# Designing a minibinder against an L,D-transpeptidase domain

This site asks a small protein to handle several kinds of chemistry at once. Its strands present backbone groups that need hydrogen-bond partners, mixed in with nonpolar side chains, while the neighbouring loops and helix carry aromatic rings and charges. The target is a bacterial L,D-TPase catalytic domain-containing protein, and the binder is a 69-residue minibinder.

Target sequence: MPDFLAEQRAYFYKGHKLIGESTVSTGKRGFDTPPGRYHVIEKDKYHVSSEFGDYVNGRGEVMKSNIDVRKDAQPAGTHFDGAHMPYFMRFNGGYGMHAGYVPRFRASHGCIRLPARMARHFFENATDNTSVIVKED

Starting binder: GERFEAEDADGNPEAPVEIVVPAGPPPDESLADDPADVARFEALSALFNRLIRAGLHDFELVDAIVRAL

In silico complex, binder last:
């Protein structure tokens, strides 16, 4: 019986050969991309989110974390400090895959996080024609 | 047209590539409800970002540092 409770996984195929397999962390409940077929529409090695991040004061202290700029008012004396998303591969609006800390449980806001080595591997092999299949099962 | 030249410019076109990802967590079956695990995730994710903001752009090194904690 597969151990689906311990982790989620992403698979990279080239010509039907599996060339990469990585643990991933997907979004919290309610942040899912609908199942379906998409493609990589943008790659950005040094992506910084314009929507998600922290409000930070002039001393670099995080004053408010887990910010969505569309919802969270900016405290006086702070600036928005977008989340860094290395090896970003966008496939659906604001959602994509990128390097980040990957826990054993699901905790992100909807982007798919990969360990940096695997994110680099996927990024270096993906093209603007790469299909991204979002699977229910 | 120019579409065929793009393929020729790189020699043999690469075989089709696909990435398969999970849609997201099923409702209420996650291990993520432990507050200590959530707090640890948030702290380590924050550290990952702070190191990159501080100029450490060797992302595999940053990941290795964070994972060692």
């Amino acid at each position: 019986m597969p151990d689906f409770l311990a982790e989620q996984r992403a698979y990279f195929y080239k010509g039907h050969k599996l060339i990469g397999e990585s643990t991933v962390s997907t979004g919290k409940r309610g942040f899912d991309t609908p199942p379906g077929r998409y493609h990589v529409i943008e790659k950005d090695k040094y992506h910084v989110s314009s929507e998600f991040g922290d409000y930070v004061n002039g001393r670099g202290e995080v004053m408010k974390s887990n910010i969505d700029v569309r919802k969270d008012a900016q405290p006086a004396g702070t600036h928005f400090d977008g989340a860094h998303m290395p090896y970003f591969m966008r496939f659906n609006g604001g959602y994509g895959m990128h390097a980040g800390y990957v826990p054993r449980f699901r905790a992100s806001h909807g982007c798919i996080r990969l360990p940096a080595r695997m994110a680099r591997h996927f990024f270096e092999n993906a093209t603007d024609n790469t299909s991204v299949i979002v699977k229910e099962d | 047209g120019e579409r065929f030249e793009a393929e020729d410019a790189d020699g043999n076109p690469e075989a089709p590539v696909e990435i398969v990802v999970p849609a997201g967590p099923p409702p209420d079956e996650s291990l993520a409800d432990d507050p200590a695990d959530v707090a640890r995730f948030e702290a380590l994710s924050a550290l990952f970002n702070r190191l990159i903001r501080a100029g450490l752009h060797d992302f595999e090194l940053v990941d290795a540092i964070v994972r060692a904690l």

All structures and outcomes here are computed, not measured. In the starting model, the binder's second strand pairs with target strands around Tyr11 to Tyr13 and Ser131 to Lys135. Its second and third helices lie against target loops and the start of a target helix. Each mutant is made from the best design so far and compared with it.

## The second strand and third helix

Valine in place of Ile19 leaves the binder's predicted hold about as it was. This strand position keeps its backbone hydrogen bonds to target Ser131 and Ile133 and its packing against Phe12 and Met97, but no longer reaches target Phe122 or Thr130. A shorter branched side chain apparently suffices, though without a gain Ile19 stays.

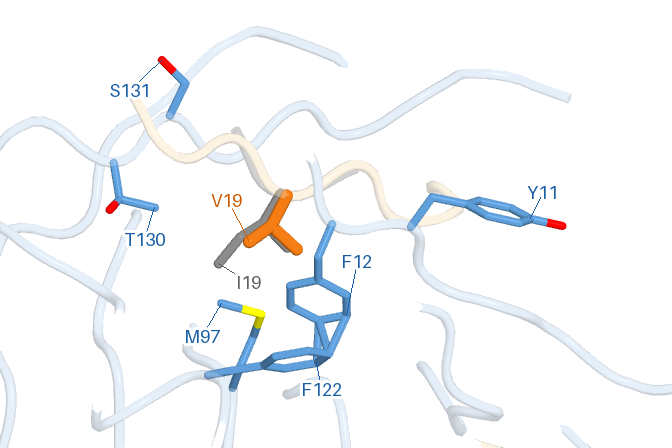
Valine in place of Ile19, with the old side chain gray, the new one orange, and target residues including Phe12, Met97 and Phe122 blue. In every panel, a dashed line is a polar contact in that particular model; only those that persist from model to model count as bonds in the text.

Alanine in place of Arg67 does little to the modelled association. This third-helix arginine only grazes target Val102, and alanine makes no lasting contact, so there is probably little to lose. A salt bridge appears elsewhere, between binder Glu29 and target Arg29, but the substitution is not kept.

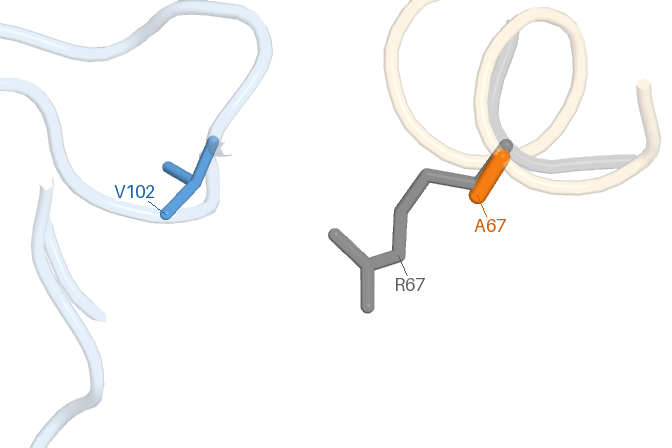
Alanine in place of Arg67, beside target Val102.

With leucine in place of Glu18, predicted affinity is roughly retained. Glutamate pairs its backbone with target Tyr13 and forms a salt bridge with target Arg37. With leucine the pose shifts, and position 18 takes up partners that binder Ile19 had, including target Phe12, Met97, Phe122 and the backbones of Ser131 and Ile133. The strand seems to slide by a residue, putting leucine in nonpolar surroundings for no net benefit. Glu18 stays.

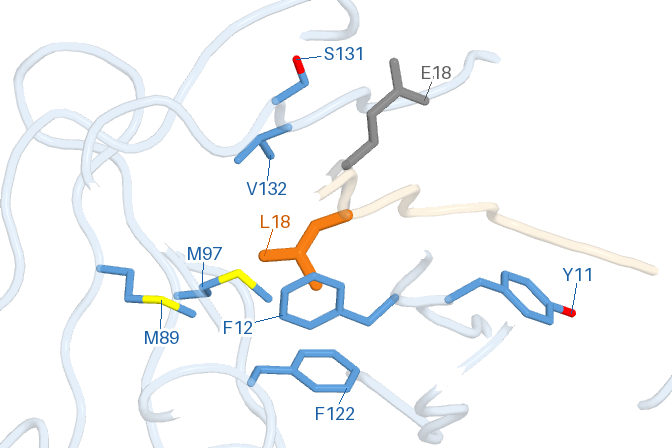
Leucine in place of Glu18, with target Phe12, Met97, Phe122 and Val132.

Glutamine in place of Glu60 leaves the computed hold much the same. This third-helix position still rests against target Ala116 and Arg117 but gives up its salt bridges to target Arg117 and Arg120. The negative charge looks dispensable, perhaps because exposed ion pairs compete with water. Glu60 remains.

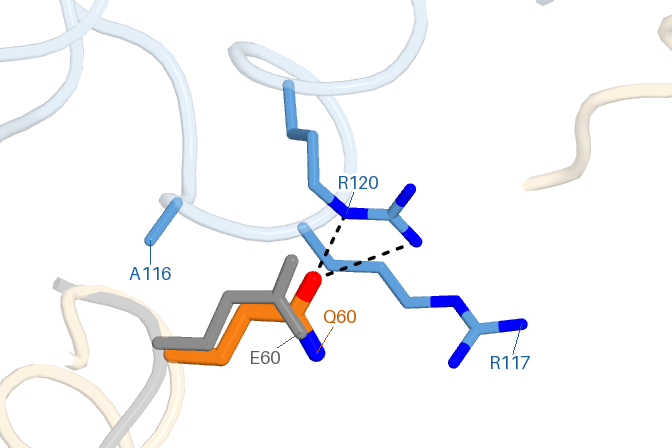
Glutamine in place of Glu60, near target Ala116, Arg117 and Arg120.

Methionine in place of Asp63 hardly alters the predicted association. Aspartate, a helical turn beyond binder Glu60, hydrogen-bonds to the backbone of target Ala116. Methionine loses that bond and lies against target Gly100, Tyr101 and Ala116. The broader packing may offset the lost polar contact, and Asp63 is kept.

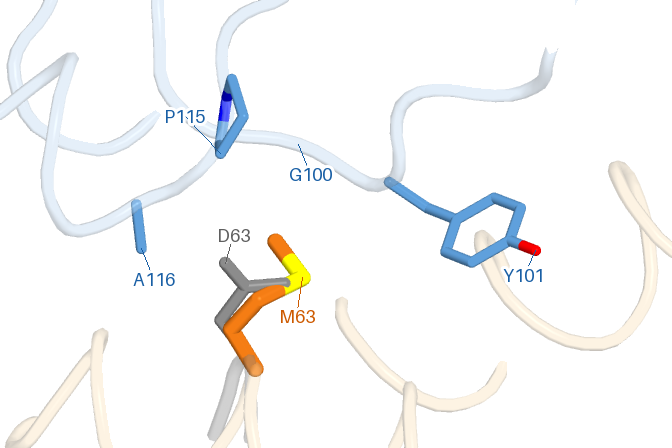
Methionine in place of Asp63, with target Gly100, Tyr101 and Ala116.

With arginine in place of Glu60, predicted affinity falls. Contact with target Ala116 and Arg117 persists, but the salt bridges go and a positive charge now sits close to target Arg120. Since neutral glutamine loses the same bridges harmlessly, repulsion is the likelier cause. The mutant is dropped.

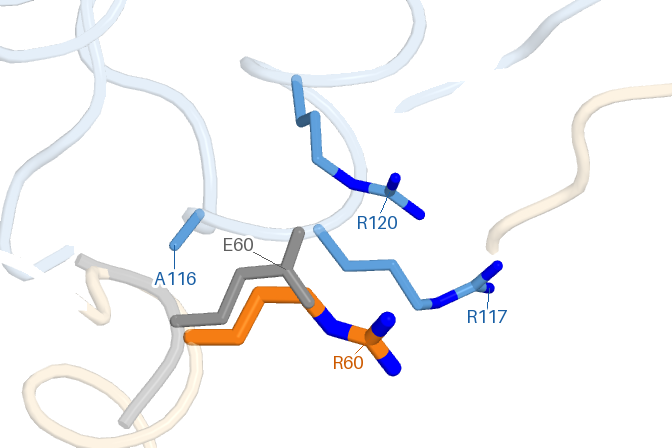
Arginine in place of Glu60, near target Ala116, Arg117 and Arg120.

## The target's loops and the start of its helix

Tryptophan in place of Leu31 leaves the expected hold about where it was. Leucine, in a binder loop, has no consistent partner, whereas the larger ring reaches target Arg106. Binder Pro25 meanwhile loses contact with that same arginine, so this may be an even exchange. Leu31 stays.

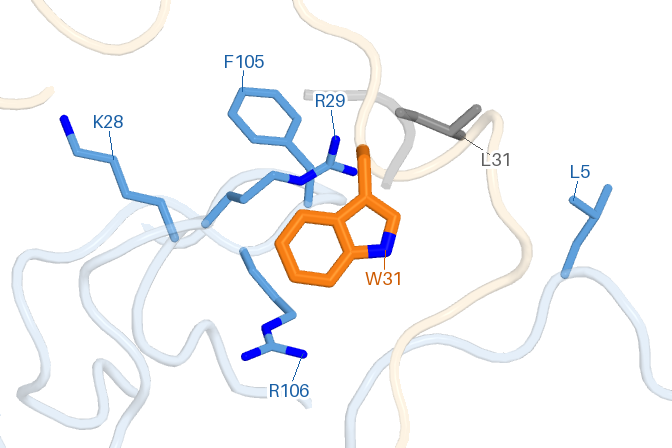
Tryptophan in place of Leu31, with target Arg29, Phe105 and Arg106.

Leucine in place of Phe59 weakens the modelled association. From the third helix, phenylalanine touches target Lys45, Tyr46, Pro86 and Tyr87. Leucine reaches only Pro86 and Tyr87, and binder Phe48 also comes away from target Pro86. The broad ring probably bridges these target loops in a way leucine cannot, and Phe59 is retained.

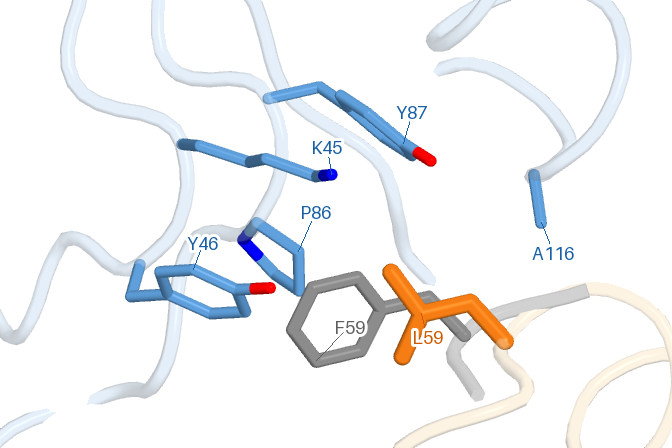
Leucine in place of Phe59, with target Lys45, Tyr46, Pro86 and Tyr87.

With arginine in place of Asp63, predicted affinity drops sharply. Aspartate bonds to the backbone of target Ala116, but the mutant cannot be placed reliably, so its contacts are unknown. Methionine's tolerance argues against blaming the lost bond alone. A long cation may be unwelcome near the target's arginine-bearing helix, though that is only an inference. Asp63 stays.

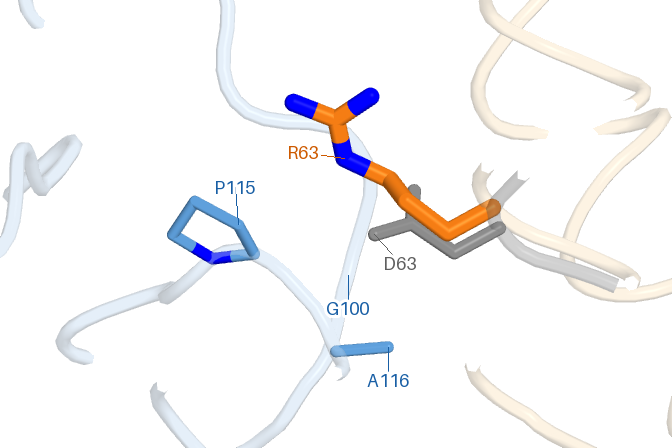
Arginine in place of Asp63, with target Gly100, Pro115 and Ala116.

## The binder's strands

Isoleucine in place of Val21 makes the predicted hold tighter. It preserves valine's packing against target Ile112 and Val134 and its backbone bonds to Ile133 and Lys135, while also reaching target Ala10. The extra carbon plausibly fills spare nonpolar space, with the beta branching that suits a strand intact. Contacts of binder Pro22 and Ala23 rearrange too. This mutant becomes the best design so far.

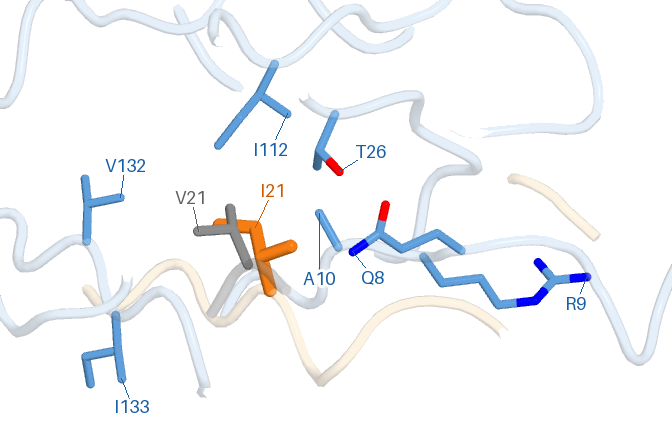
Isoleucine in place of Val21, with target Ala10, Ile112 and Ile133.

Glutamine in place of Glu18 has little effect on the computed association. In the Ile21 design, glutamate pairs with the backbone of target Tyr13 and touches Ser131 and Ile133. Glutamine loses only the Ile133 contact, suggesting that charge matters little here. It is not carried forward.

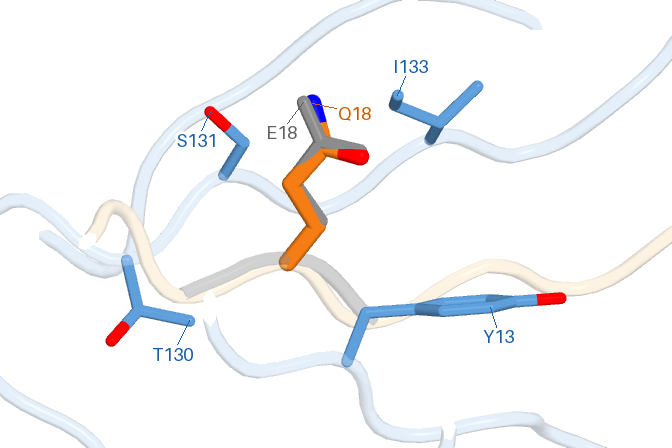
Glutamine in place of Glu18, with target Tyr13, Ser131 and Ile133.

With arginine in place of Glu18, expected affinity is essentially retained. The backbone bond to target Tyr13 survives, and the side chain lies against target Tyr13 and Ser131, letting go of Ile133. Tolerance of a reversed charge fits a position that works mainly through its backbone. Glu18 remains.

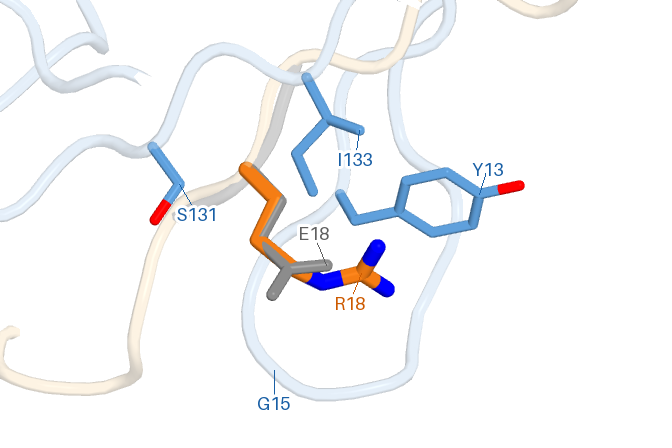
Arginine in place of Glu18, with target Tyr13, Gly15, Ser131 and Ile133.

Threonine in place of Phe4 leaves the modelled hold nearly unchanged. In the best design so far, this first-strand ring sits on a target patch that includes Phe12, Ile19, His121 and Phe122. Threonine makes no persistent contact, and binder Glu2 and Glu5 lose interactions as well. The contacts do not explain why this costs so little. Phe4 stays.

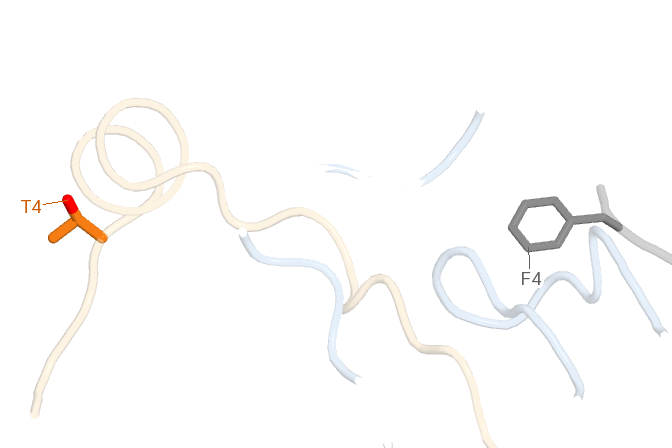
Threonine in place of Phe4, with the old binder overlaid on the new pose and no target residue near enough to draw.

## The second helix and the loop before the second strand

Asparagine in place of Arg53 makes little difference to the predicted association. This second-helix arginine forms salt bridges with target Asp54 and Asp81, whereas asparagine hydrogen-bonds to target Asp81 and His84. Neutral polar contacts seem an adequate substitute, but Arg53 is kept.

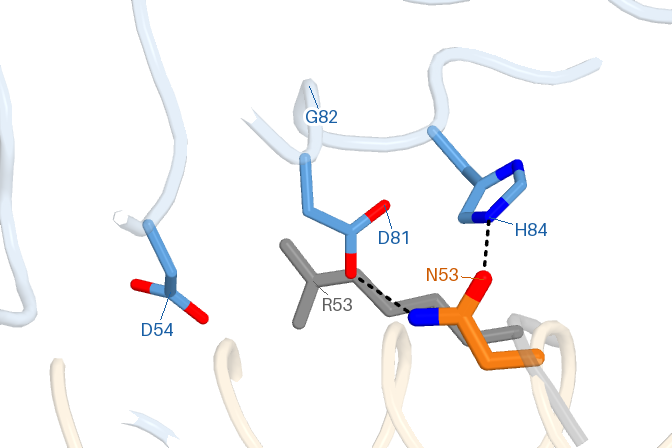
Asparagine in place of Arg53, with target Asp54, Asp81 and His84.

With serine in place of Pro16, computed affinity diminishes. The loop proline makes a backbone bond with target Gly15. Serine, in a shifted pose, pairs with target Tyr13 and touches Ser131, leaving Gly15 to binder Glu14. Proline's rigidity may help set the strand's alignment, although leucine at position 18 shows that not every shift is costly. Pro16 stays.

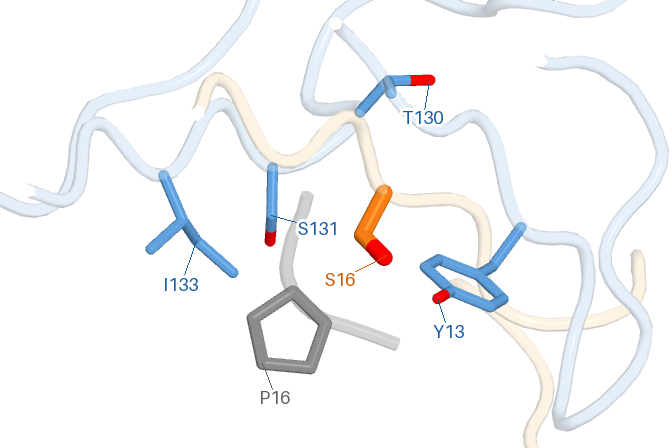
Serine in place of Pro16, with the old binder overlaid on the new pose near target Tyr13, Thr130, Ser131 and Ile133.

Aspartate in place of Phe41 leaves the predicted hold roughly level. The second-helix ring nestles among target Tyr101, Pro103, Phe105, Ala107 and Arg113, and aspartate trades all of that for a salt bridge to Arg113. The ion pair may compensate for the lost packing. The design keeps Phe41.

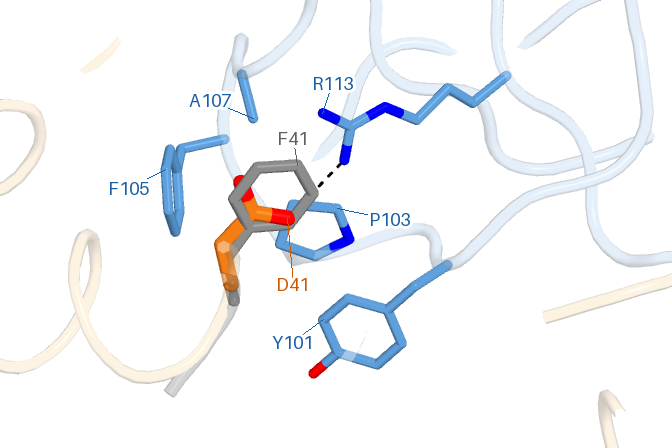
Aspartate in place of Phe41, with target Tyr101, Pro103, Phe105 and Arg113.

## The C-terminal part of the second strand

Glutamate in place of Pro22 strengthens the modelled association. Proline only rests against target Tyr11. Glutamate keeps that contact, touches target Lys135 and forms backbone hydrogen bonds with target Gln8 and Arg9, while binder Ala23 gains bonds to target Gln8 and Lys135. Proline has no backbone NH to donate, so replacing it probably lets the strand pairing extend. Whether the negative charge also helps is untested. Glu22 joins Ile21 in the best design so far.

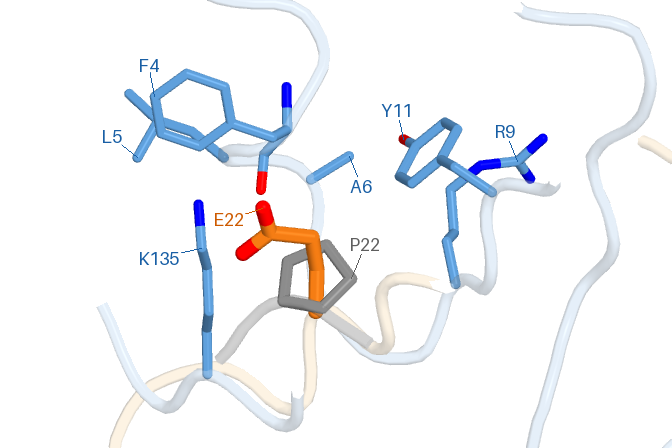
Glutamate in place of Pro22, with target Arg9, Tyr11 and Lys135.

With phenylalanine in place of Ile21, predicted affinity stays about the same. The ring keeps isoleucine's backbone bonds and packing partners and adds target Val24, Met97 and Val132. The pocket appears to have room for it, but more contact brings no clear gain, and Ile21 remains.

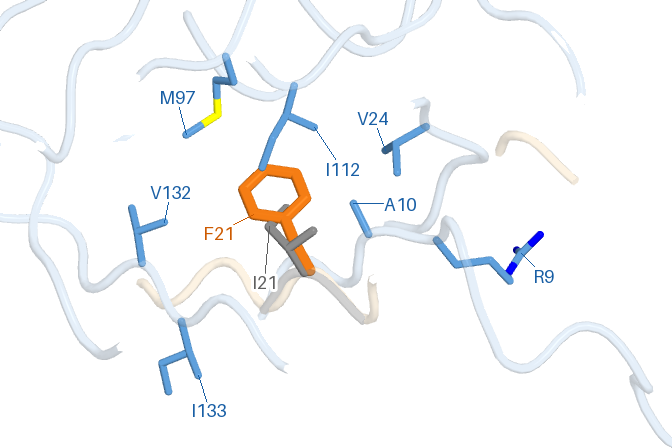
Phenylalanine in place of Ile21, with target Ala10, Val24, Met97, Ile112 and Val132.

Methionine in place of Ile21 leaves the computed hold far looser. It retains the backbone bonds and contact with target Ala10 and Ile112, but exchanges target Val134 for Phe91 and Met97. Binder Glu22 also loses its bond to target Gln8, and binder Gly24 its bond to target Arg106. Size alone is an unlikely cause, given phenylalanine's result. The flexible chain may unsettle the strand's end, though the contacts only partly explain so large a drop. Ile21 is kept.

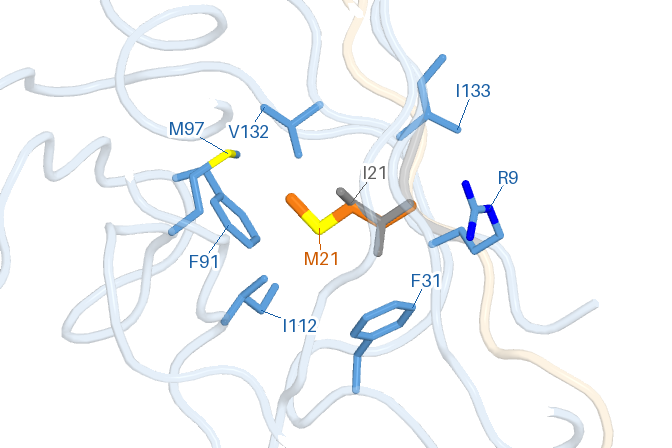
Methionine in place of Ile21, with target Phe91, Met97 and Ile112.

## The interface as a whole

The best design overall carries isoleucine in place of Val21 and glutamate in place of Pro22. It is predicted to bind far better than the starting binder, and its interface is modelled with confidence.

Final binder: GERFEAEDADGNPEAPVEIVIEAGPPPDESLADDPADVARFEALSALFNRLIRAGLHDFELVDAIVRAL

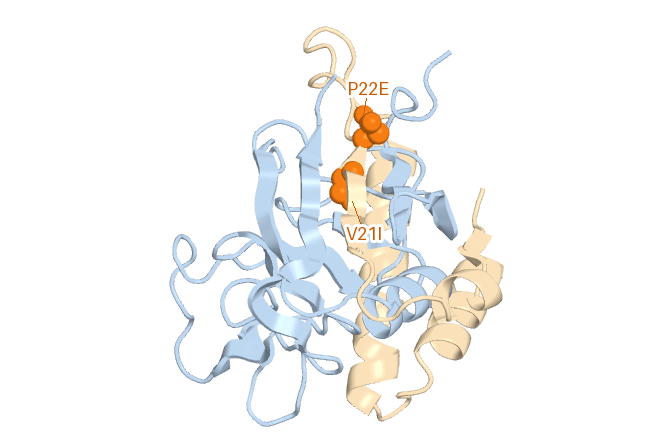
The whole final complex, with the target pale blue, the binder pale orange and its substituted side chains, Ile21 and Glu22, as orange spheres.

The predictions favor a binder whose second strand pairs with target backbone on both sides and fills the nonpolar space beside it. Binder position 21 does best with isoleucine or phenylalanine, and position 19 accepts isoleucine or valine. Glutamate is preferred to proline at 22, probably for its backbone, while proline is preferred to serine in the loop at 16. On the third helix, the predictions favor phenylalanine at 59, spanning target Tyr46 and Tyr87, an acidic or neutral polar residue at 60, and aspartate or methionine at 63.

Binder positions 4, 18, 31, 41, 53 and 67 tolerate the substitutions tried, at least one at a time. The changes to avoid, on these predictions, are methionine at 21 and arginine at 63 above all, followed by arginine at 60, leucine at 59 and serine at 16.